# Fitting a minibinder to a GNAT family protein

The binder covers a mixed surface on its target, a bacterial GNAT family protein: phenylalanines and leucines, flanked by charged and polar residues.

Target sequence: MENVLKGKHIGFSHFREEYIEHIAKQQWDNELLRHLSWDALHPWGLEEWKDFTINKGEDDRFLFAILENTTEEFIGWVSLSDVQLKNRGANLGIAILQKEQRGQGYGFEAVSLICKFAFYELGLHKIRLAVNSNNQKAIHVYEKVGFKKEGIDREALFQDGQWLGIYNYGILQKEWLQMIKAES

The 63-residue minibinder meets this surface with three strands and a loop.

Starting sequence: EIWERQLLYPRFRYVKDKNGRDYMLFIFLLRDRNEDGEIFYALRIYLFDERGNQVFFFSYRFS

In silico complex, binder last:
Amino acid sequence: MENVLKGKHIGFSHFREEYIEHIAKQQWDNELLRHLSWDALHPWGLEEWKDFTINKGEDDRFLFAILENTTEEFIGWVSLSDVQLKNRGANLGIAILQKEQRGQGYGFEAVSLICKFAFYELGLHKIRLAVNSNNQKAIHVYEKVGFKKEGIDREALFQDGQWLGIYNYGILQKEWLQMIKAES
Amino acid sequence: EIWERQLLYPRFRYVKDKNGRDYMLFIFLLRDRNEDGEIFYALRIYLFDERGNQVFFFSYRFS
Repeated sequence: MENVLKGKHIGFSHFREEYIEHIAKQQWDNELLRHLSWDALHPWGLEEWKDFTINKGEDDRFLFAILENTTEEFIGWVSLSDVQLKNRGANLGIAILQKEQRGQGYGFEAVSLICKFAFYELGLHKIRLAVNSNNQKAIHVYEKVGFKKEGIDREALFQDGQWLGIYNYGILQKEWLQMIKAES
Repeated sequence: EIWERQLLYPRFRYVKDKNGRDYMLFIFLLRDRNEDGEIFYALRIYLFDERGNQVFFFSYRFS
């Protein structure tokens, strides 16, 4: 039986406490926080990351750790938030830690897998995301999956002495189905 | 052509067994359409271990 949380090289898992500690330590030495913390004035500590990962009984949010299937190495995390039953939409969040990237396409596979989960298992109509204008690697991944740019919140983020835009992307279920059919 | 599955009730929980092991539990109520175009409902229950391996799946369809 096909496992809806597993792809070819990566899979989604419970977000374990040891992963929180890993993230908290890494944010001092990489750009991860800069691409995820739009309103934060300081790196998140352990308690902020624990709060982010706690399932509080919400039914409109899915959060997973991303593991490499063979090694079970922690690669990053993925989420669907603000899942709406009436309008069948959700917001995508994803982060891939720099040291876990080895040119293996994990970002593309993770985004593809969460889209499959959202469209097939949850029957959602649309997935949305927002991304910093300077995050070209993430933008490339989203566009390759089939996300389309829907707008820009111009100069919405001040970072490193510069004003950056926030790009808004979306993908519709029918667009995702067309992409999957074309690749078969 | 258009995917017609509709999620009516999501449930996602981190749960523990009697030995304290962690799992992810999904309980979904879905409205869907069979090959003949007839509407049905499905209760789906997934259980995954902490590494994301599927250890249980149940689906019950009703009208």

Every structure and binding outcome here is predicted, and none is measured. Each variant mutates the parent sequence, meaning the best binder so far.

## The second strand and the loop

Problem: Is there any binding benefit from M24S, in the second strand, with G52D, in the loop?

Solution: None. The pair is a large predicted liability. In the parent sequence, Met24 rests against target Ser13, His14 and Phe64, and the backbone of Gly52 hydrogen-bonds to target Asn3. The variant cannot be placed reliably on the target, and neither mutation can be blamed alone.

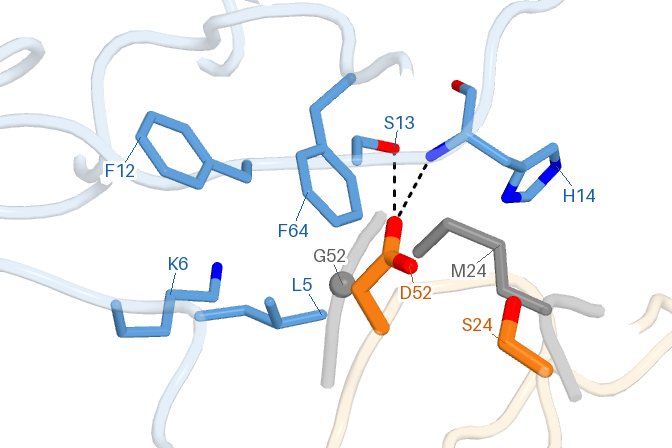
G52D and M24S near target Lys6, His14 and Phe64, with old side chains gray, new ones orange and target residues blue. In every panel, a dashed line is a polar contact in that particular model; the text counts only contacts that most of the models share.

Problem: May I ask whether M24D is bad news for binding?

Solution: Yes, predicted binding is worse. No dependable bound arrangement emerges. A short, charged aspartate probably suits target Phe64 poorly compared with the long, nonpolar methionine.

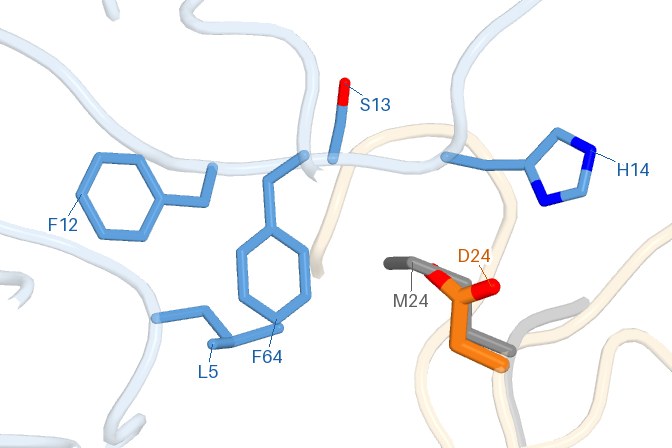
M24D beside target Ser13, His14 and Phe64.

Problem: If we swap in the loop mutation R51Y, does the binder hold on any differently?

Solution: Yes, it is predicted to hold on better, and R51Y joins the parent sequence. Binder Arg51 forms a salt bridge with target Glu72 but sits near the target's positive Arg16. Tyrosine still touches Glu72, and both contacts and hydrogen-bonds to Arg16. Trading repulsion for these contacts may outweigh the lost salt bridge.

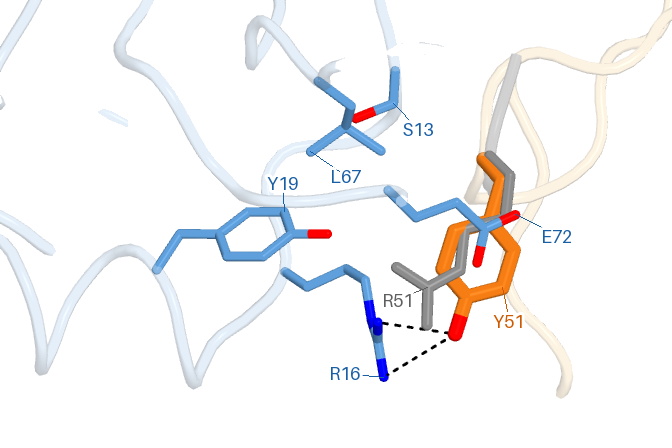
R51Y with target Arg16 and Glu72.

Problem: Any binding benefit from E50M, next door?

Solution: No predicted benefit, and no harm. Methionine leans on target Arg16 in place of glutamate's salt bridge, while the backbone hydrogen bond with target His14 persists. The parent sequence keeps Glu50.

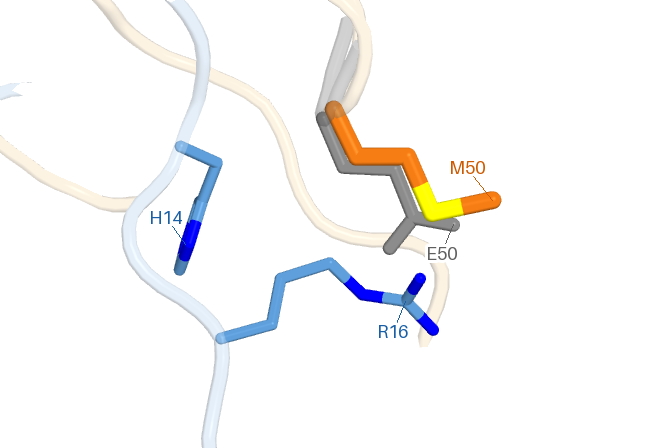
E50M with target His14 and Arg16.

## Across the three strands

Problem: Is Y46L, in the third strand, bad news for binding?

Solution: Yes, very bad news in the prediction. Binder Tyr46 touches target Val4 and hydrogen-bonds to target Glu121. Leucine makes no lasting contact, presumably lacking the reach and the hydroxyl. Binder Trp3 also lets go of target Gln173.

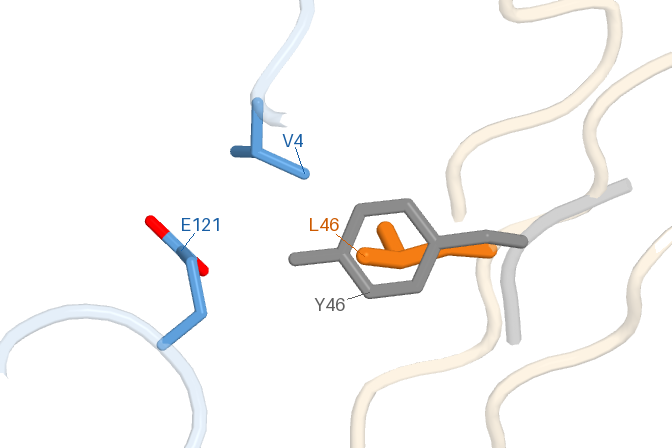
Y46L with target Val4 and Glu121.

Problem: If we put P10F into the first strand, does the binder's hold change?

Solution: Yes, the modelled hold is far better, and P10F is carried forward. Proline touches target Asp59 and Leu85, whereas phenylalanine reaches target Asp60, Phe62, Val83 and Leu85. Covering this largely nonpolar patch seems worth more than the hydrogen bonds that binder Phe12 and Arg13 give up.

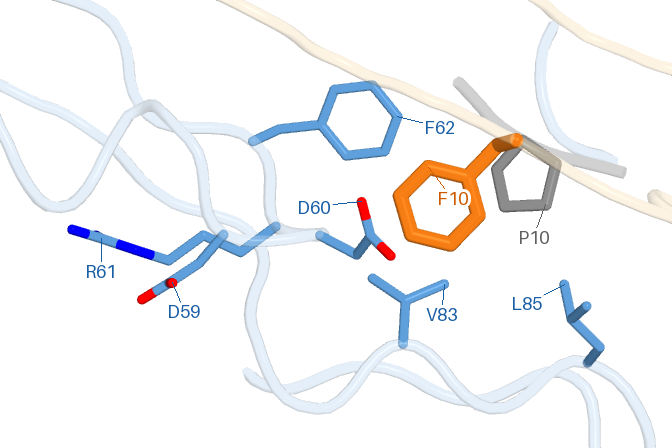
P10F among target Asp60, Phe62, Val83 and Leu85.

Problem: Any binding benefit from F26L with L30R, both in the second strand?

Solution: Yes, a predicted benefit, and both enter the parent sequence. Binder Leu26 keeps phenylalanine's contact with target Phe117 but trades target Leu5 and Phe64 for Phe62. Where binder Leu30 only grazes target Glu121, arginine hydrogen-bonds to that residue's backbone and lies against target Leu122, probably thanks to its length. The first strand also gains some contacts and loses others. Either mutation, or both, could be responsible.

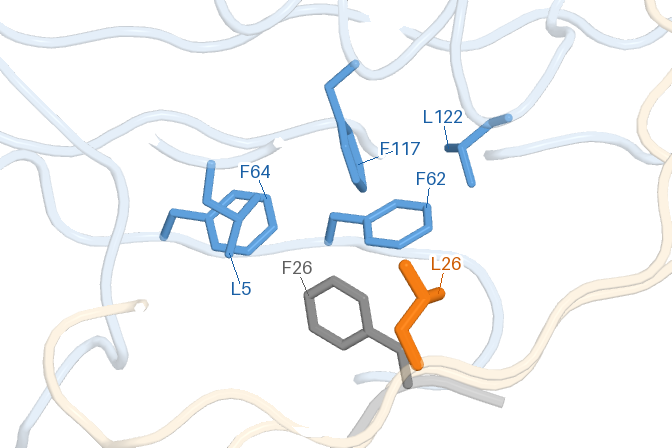
F26L among target Leu5, Phe62, Phe64 and Phe117.

## The first strand and its neighbours

Problem: Would you mind telling me whether Q6V is bad news for binding?

Solution: No, it is predicted to be neither good nor bad. Glutamine and valine both rest against target Arg88, so the amide appears dispensable. The parent sequence keeps Gln6.

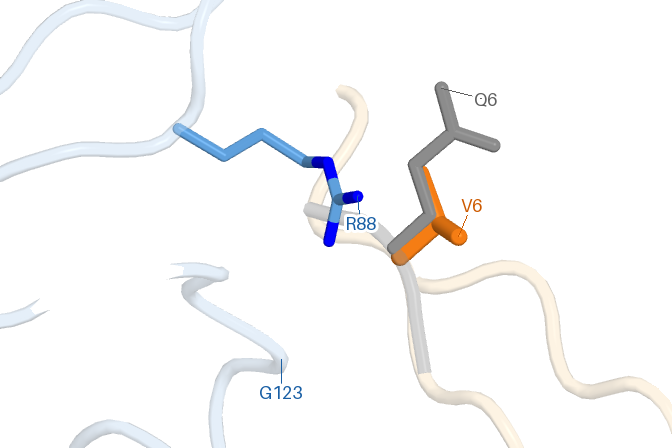
Q6V near target Arg88 and Gly123.

Problem: With F12H and Y46S swapped in, does the binder hold on any differently?

Solution: Yes, its predicted hold is far worse. Binder Phe12 lies against target Phe62 and Phe64. The more polar histidine loses Phe64, although it hydrogen-bonds to the backbone of target Arg61. Binder Ser46 loses tyrosine's contacts with target Val4 and Glu121. The result for Y46L suggests that removing this tyrosine could be enough, so the effect of F12H remains unknown.

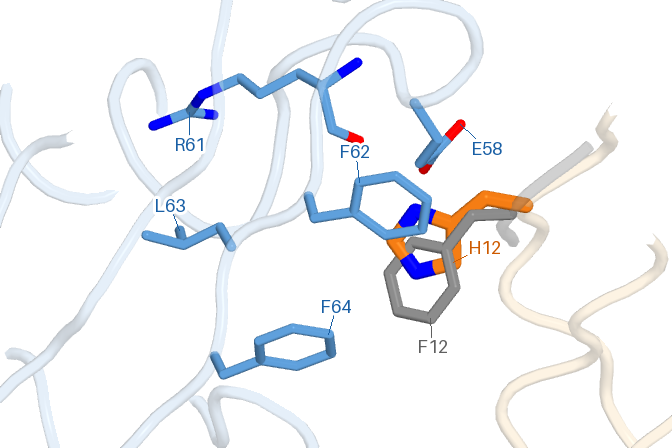
F12H beside target Arg61, Phe62 and Phe64.

Problem: Does R5Q bring any binding benefit?

Solution: None. It is a predicted liability. Binder Arg5 lies along target Tyr120 and hydrogen-bonds to its backbone. Glutamine, perhaps too short, loses both interactions and keeps only its own backbone hydrogen bond to target Gln173.

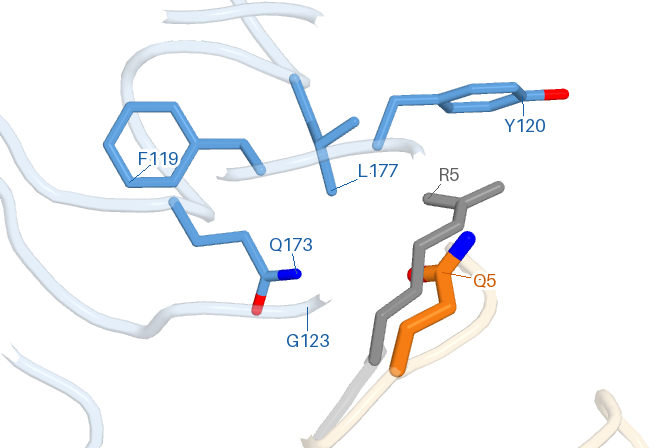
R5Q near target Tyr120 and Gln173.

## The loop and the aromatic contacts

Problem: Is shortening the loop's glutamate with E50D bad news?

Solution: No, computed binding is about the same, and the parent sequence stands. Aspartate preserves both the salt bridge with target Arg16 and the backbone pairing with target His14.

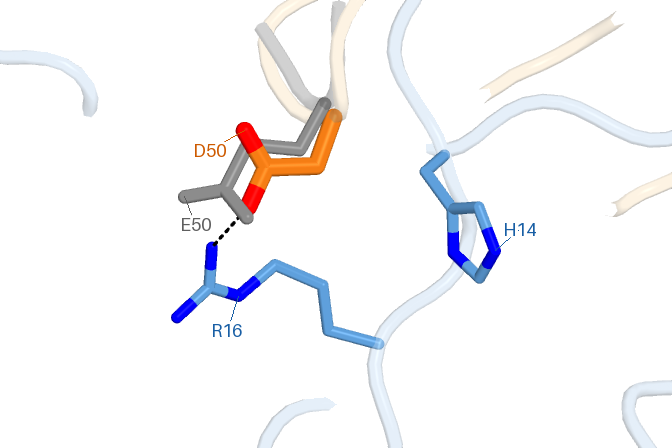
E50D with target His14 and Arg16.

Problem: If we swap in F10Y, does the grip change?

Solution: Not really; the predicted grip is as before, and binder Phe10 stays. Tyrosine still covers target Phe62, Val83 and Leu85, exchanging contact with target Asp60 for a hydrogen bond to the backbone of target Asp59. The shared ring is probably what counts.

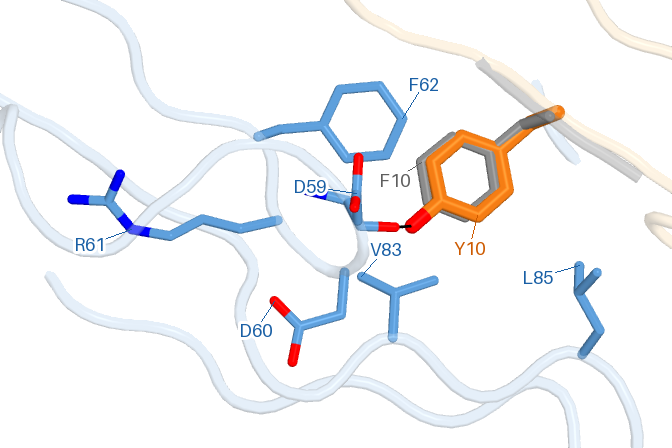
F10Y among target Asp59, Phe62, Val83 and Leu85.

## Around target His14

Problem: Any binding benefit from M24Q?

Solution: None. Predicted binding is worse. Glutamine keeps methionine's contacts with target His14 and Phe64 but loses target Ser13. Since the side chains are similar in length, this suggests a preference for nonpolar character, consistent with the serine and aspartate variants.

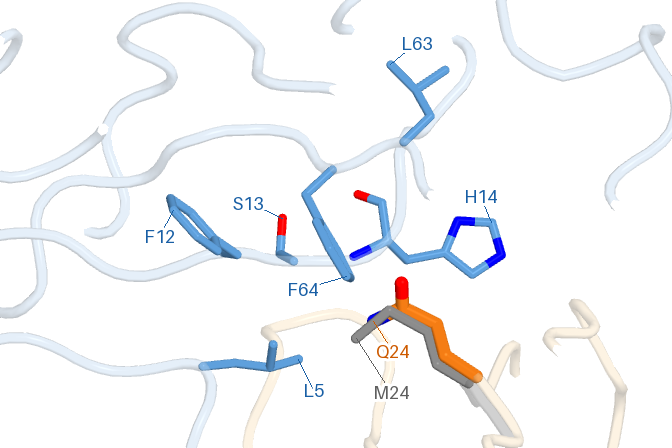
M24Q beside target Ser13, His14 and Phe64.

Problem: May I ask whether Y14W, in the first strand, is bad news?

Solution: No, the prediction is neither good nor bad, and binder Tyr14 remains. Both rings touch target His14 and Phe15. Tryptophan spreads onto target Ile54, Glu58 and Leu63, but gives up tyrosine's hydrogen bonds to the backbones of target Phe15 and Leu63. The gains and losses may cancel.

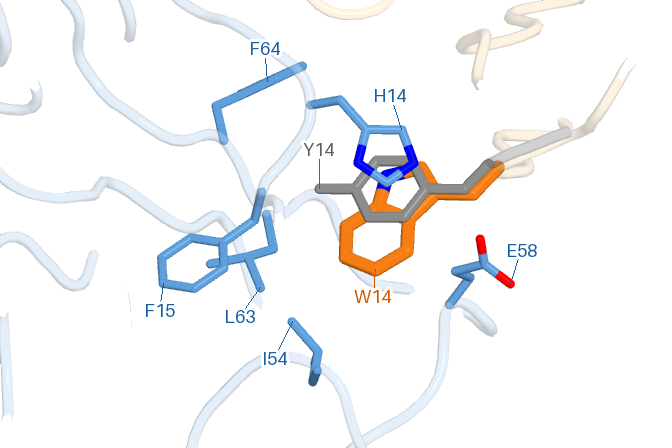
Y14W among target His14, Phe15, Ile54, Glu58 and Leu63.

Problem: If we reverse a charge with E50R, does the binder hold on differently?

Solution: Not really; the modelled hold is about the same, so the parent sequence is unchanged. The salt bridge with target Arg16 gives way to neighbouring positive charges, yet the backbone hydrogen bond with target His14 survives. That bond persists in every variant here, which may explain the tolerance.

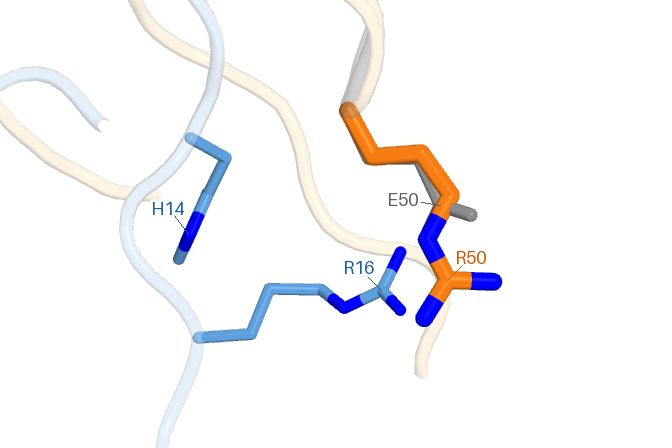
E50R with target His14 and Arg16.

## Around target Leu122

Problem: Any binding benefit from L7P, in the first strand, with F28Y, in the second?

Solution: None. Together they are a predicted liability. Binder Leu7 touches target Leu85, Leu122 and Leu124 and pairs backbones with target Gly123. Proline, which has no backbone NH, loses that pairing and the Leu122 contact. Binder Tyr28 keeps phenylalanine's contacts and adds a hydrogen bond to target Glu121. Proline in a strand is the likelier cause, but neither mutation is tested alone.

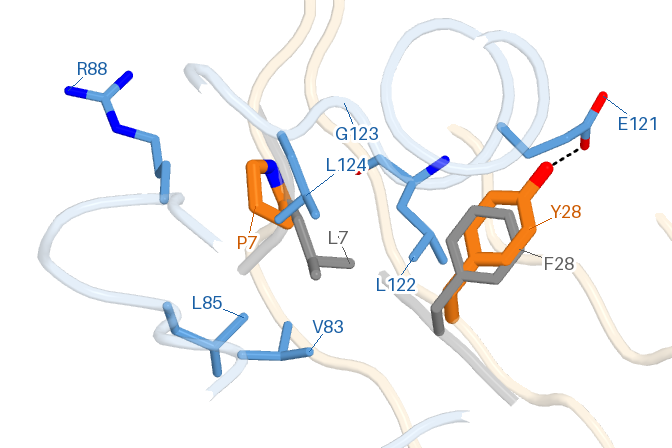
L7P and F28Y near target Leu85, Glu121, Leu122 and Gly123.

## What the target wants

The best design carries P10F, F26L, L30R and R51Y, and its predicted binding is far better than that of the starting sequence.

Final sequence: EIWERQLLYFRFRYVKDKNGRDYMLLIFLRRDRNEDGEIFYALRIYLFDEYGNQVFFFSYRFS

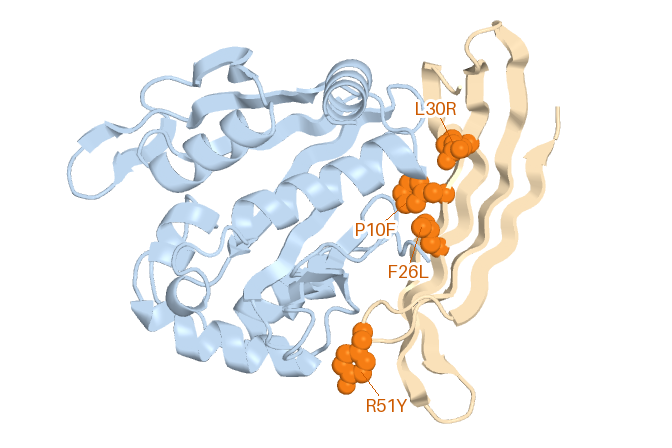
The final complex, with the target pale blue, the binder pale orange and side chains that differ from the start as orange spheres.

The predictions favor an aromatic ring at binder position 10, against target Phe62, Val83 and Leu85, and nonpolar methionine at position 24, beside target Phe64. They also favor side chains that both pack and hydrogen-bond: binder Tyr46 at target Glu121, and binder Arg5 at target Tyr120. Tyrosine is preferred to arginine at binder position 51, while Leu26 and Arg30 are supported only as a pair.

Binder position 6 accepts valine, position 14 accepts tryptophan, and position 50 accepts either charge or none. The predictions argue against polar residues at 24, smaller nonaromatic ones at 46 and glutamine at 5. More tentatively, because they appear only in double mutations, they discourage proline at 7 and leave F12H, F28Y and G52D unresolved.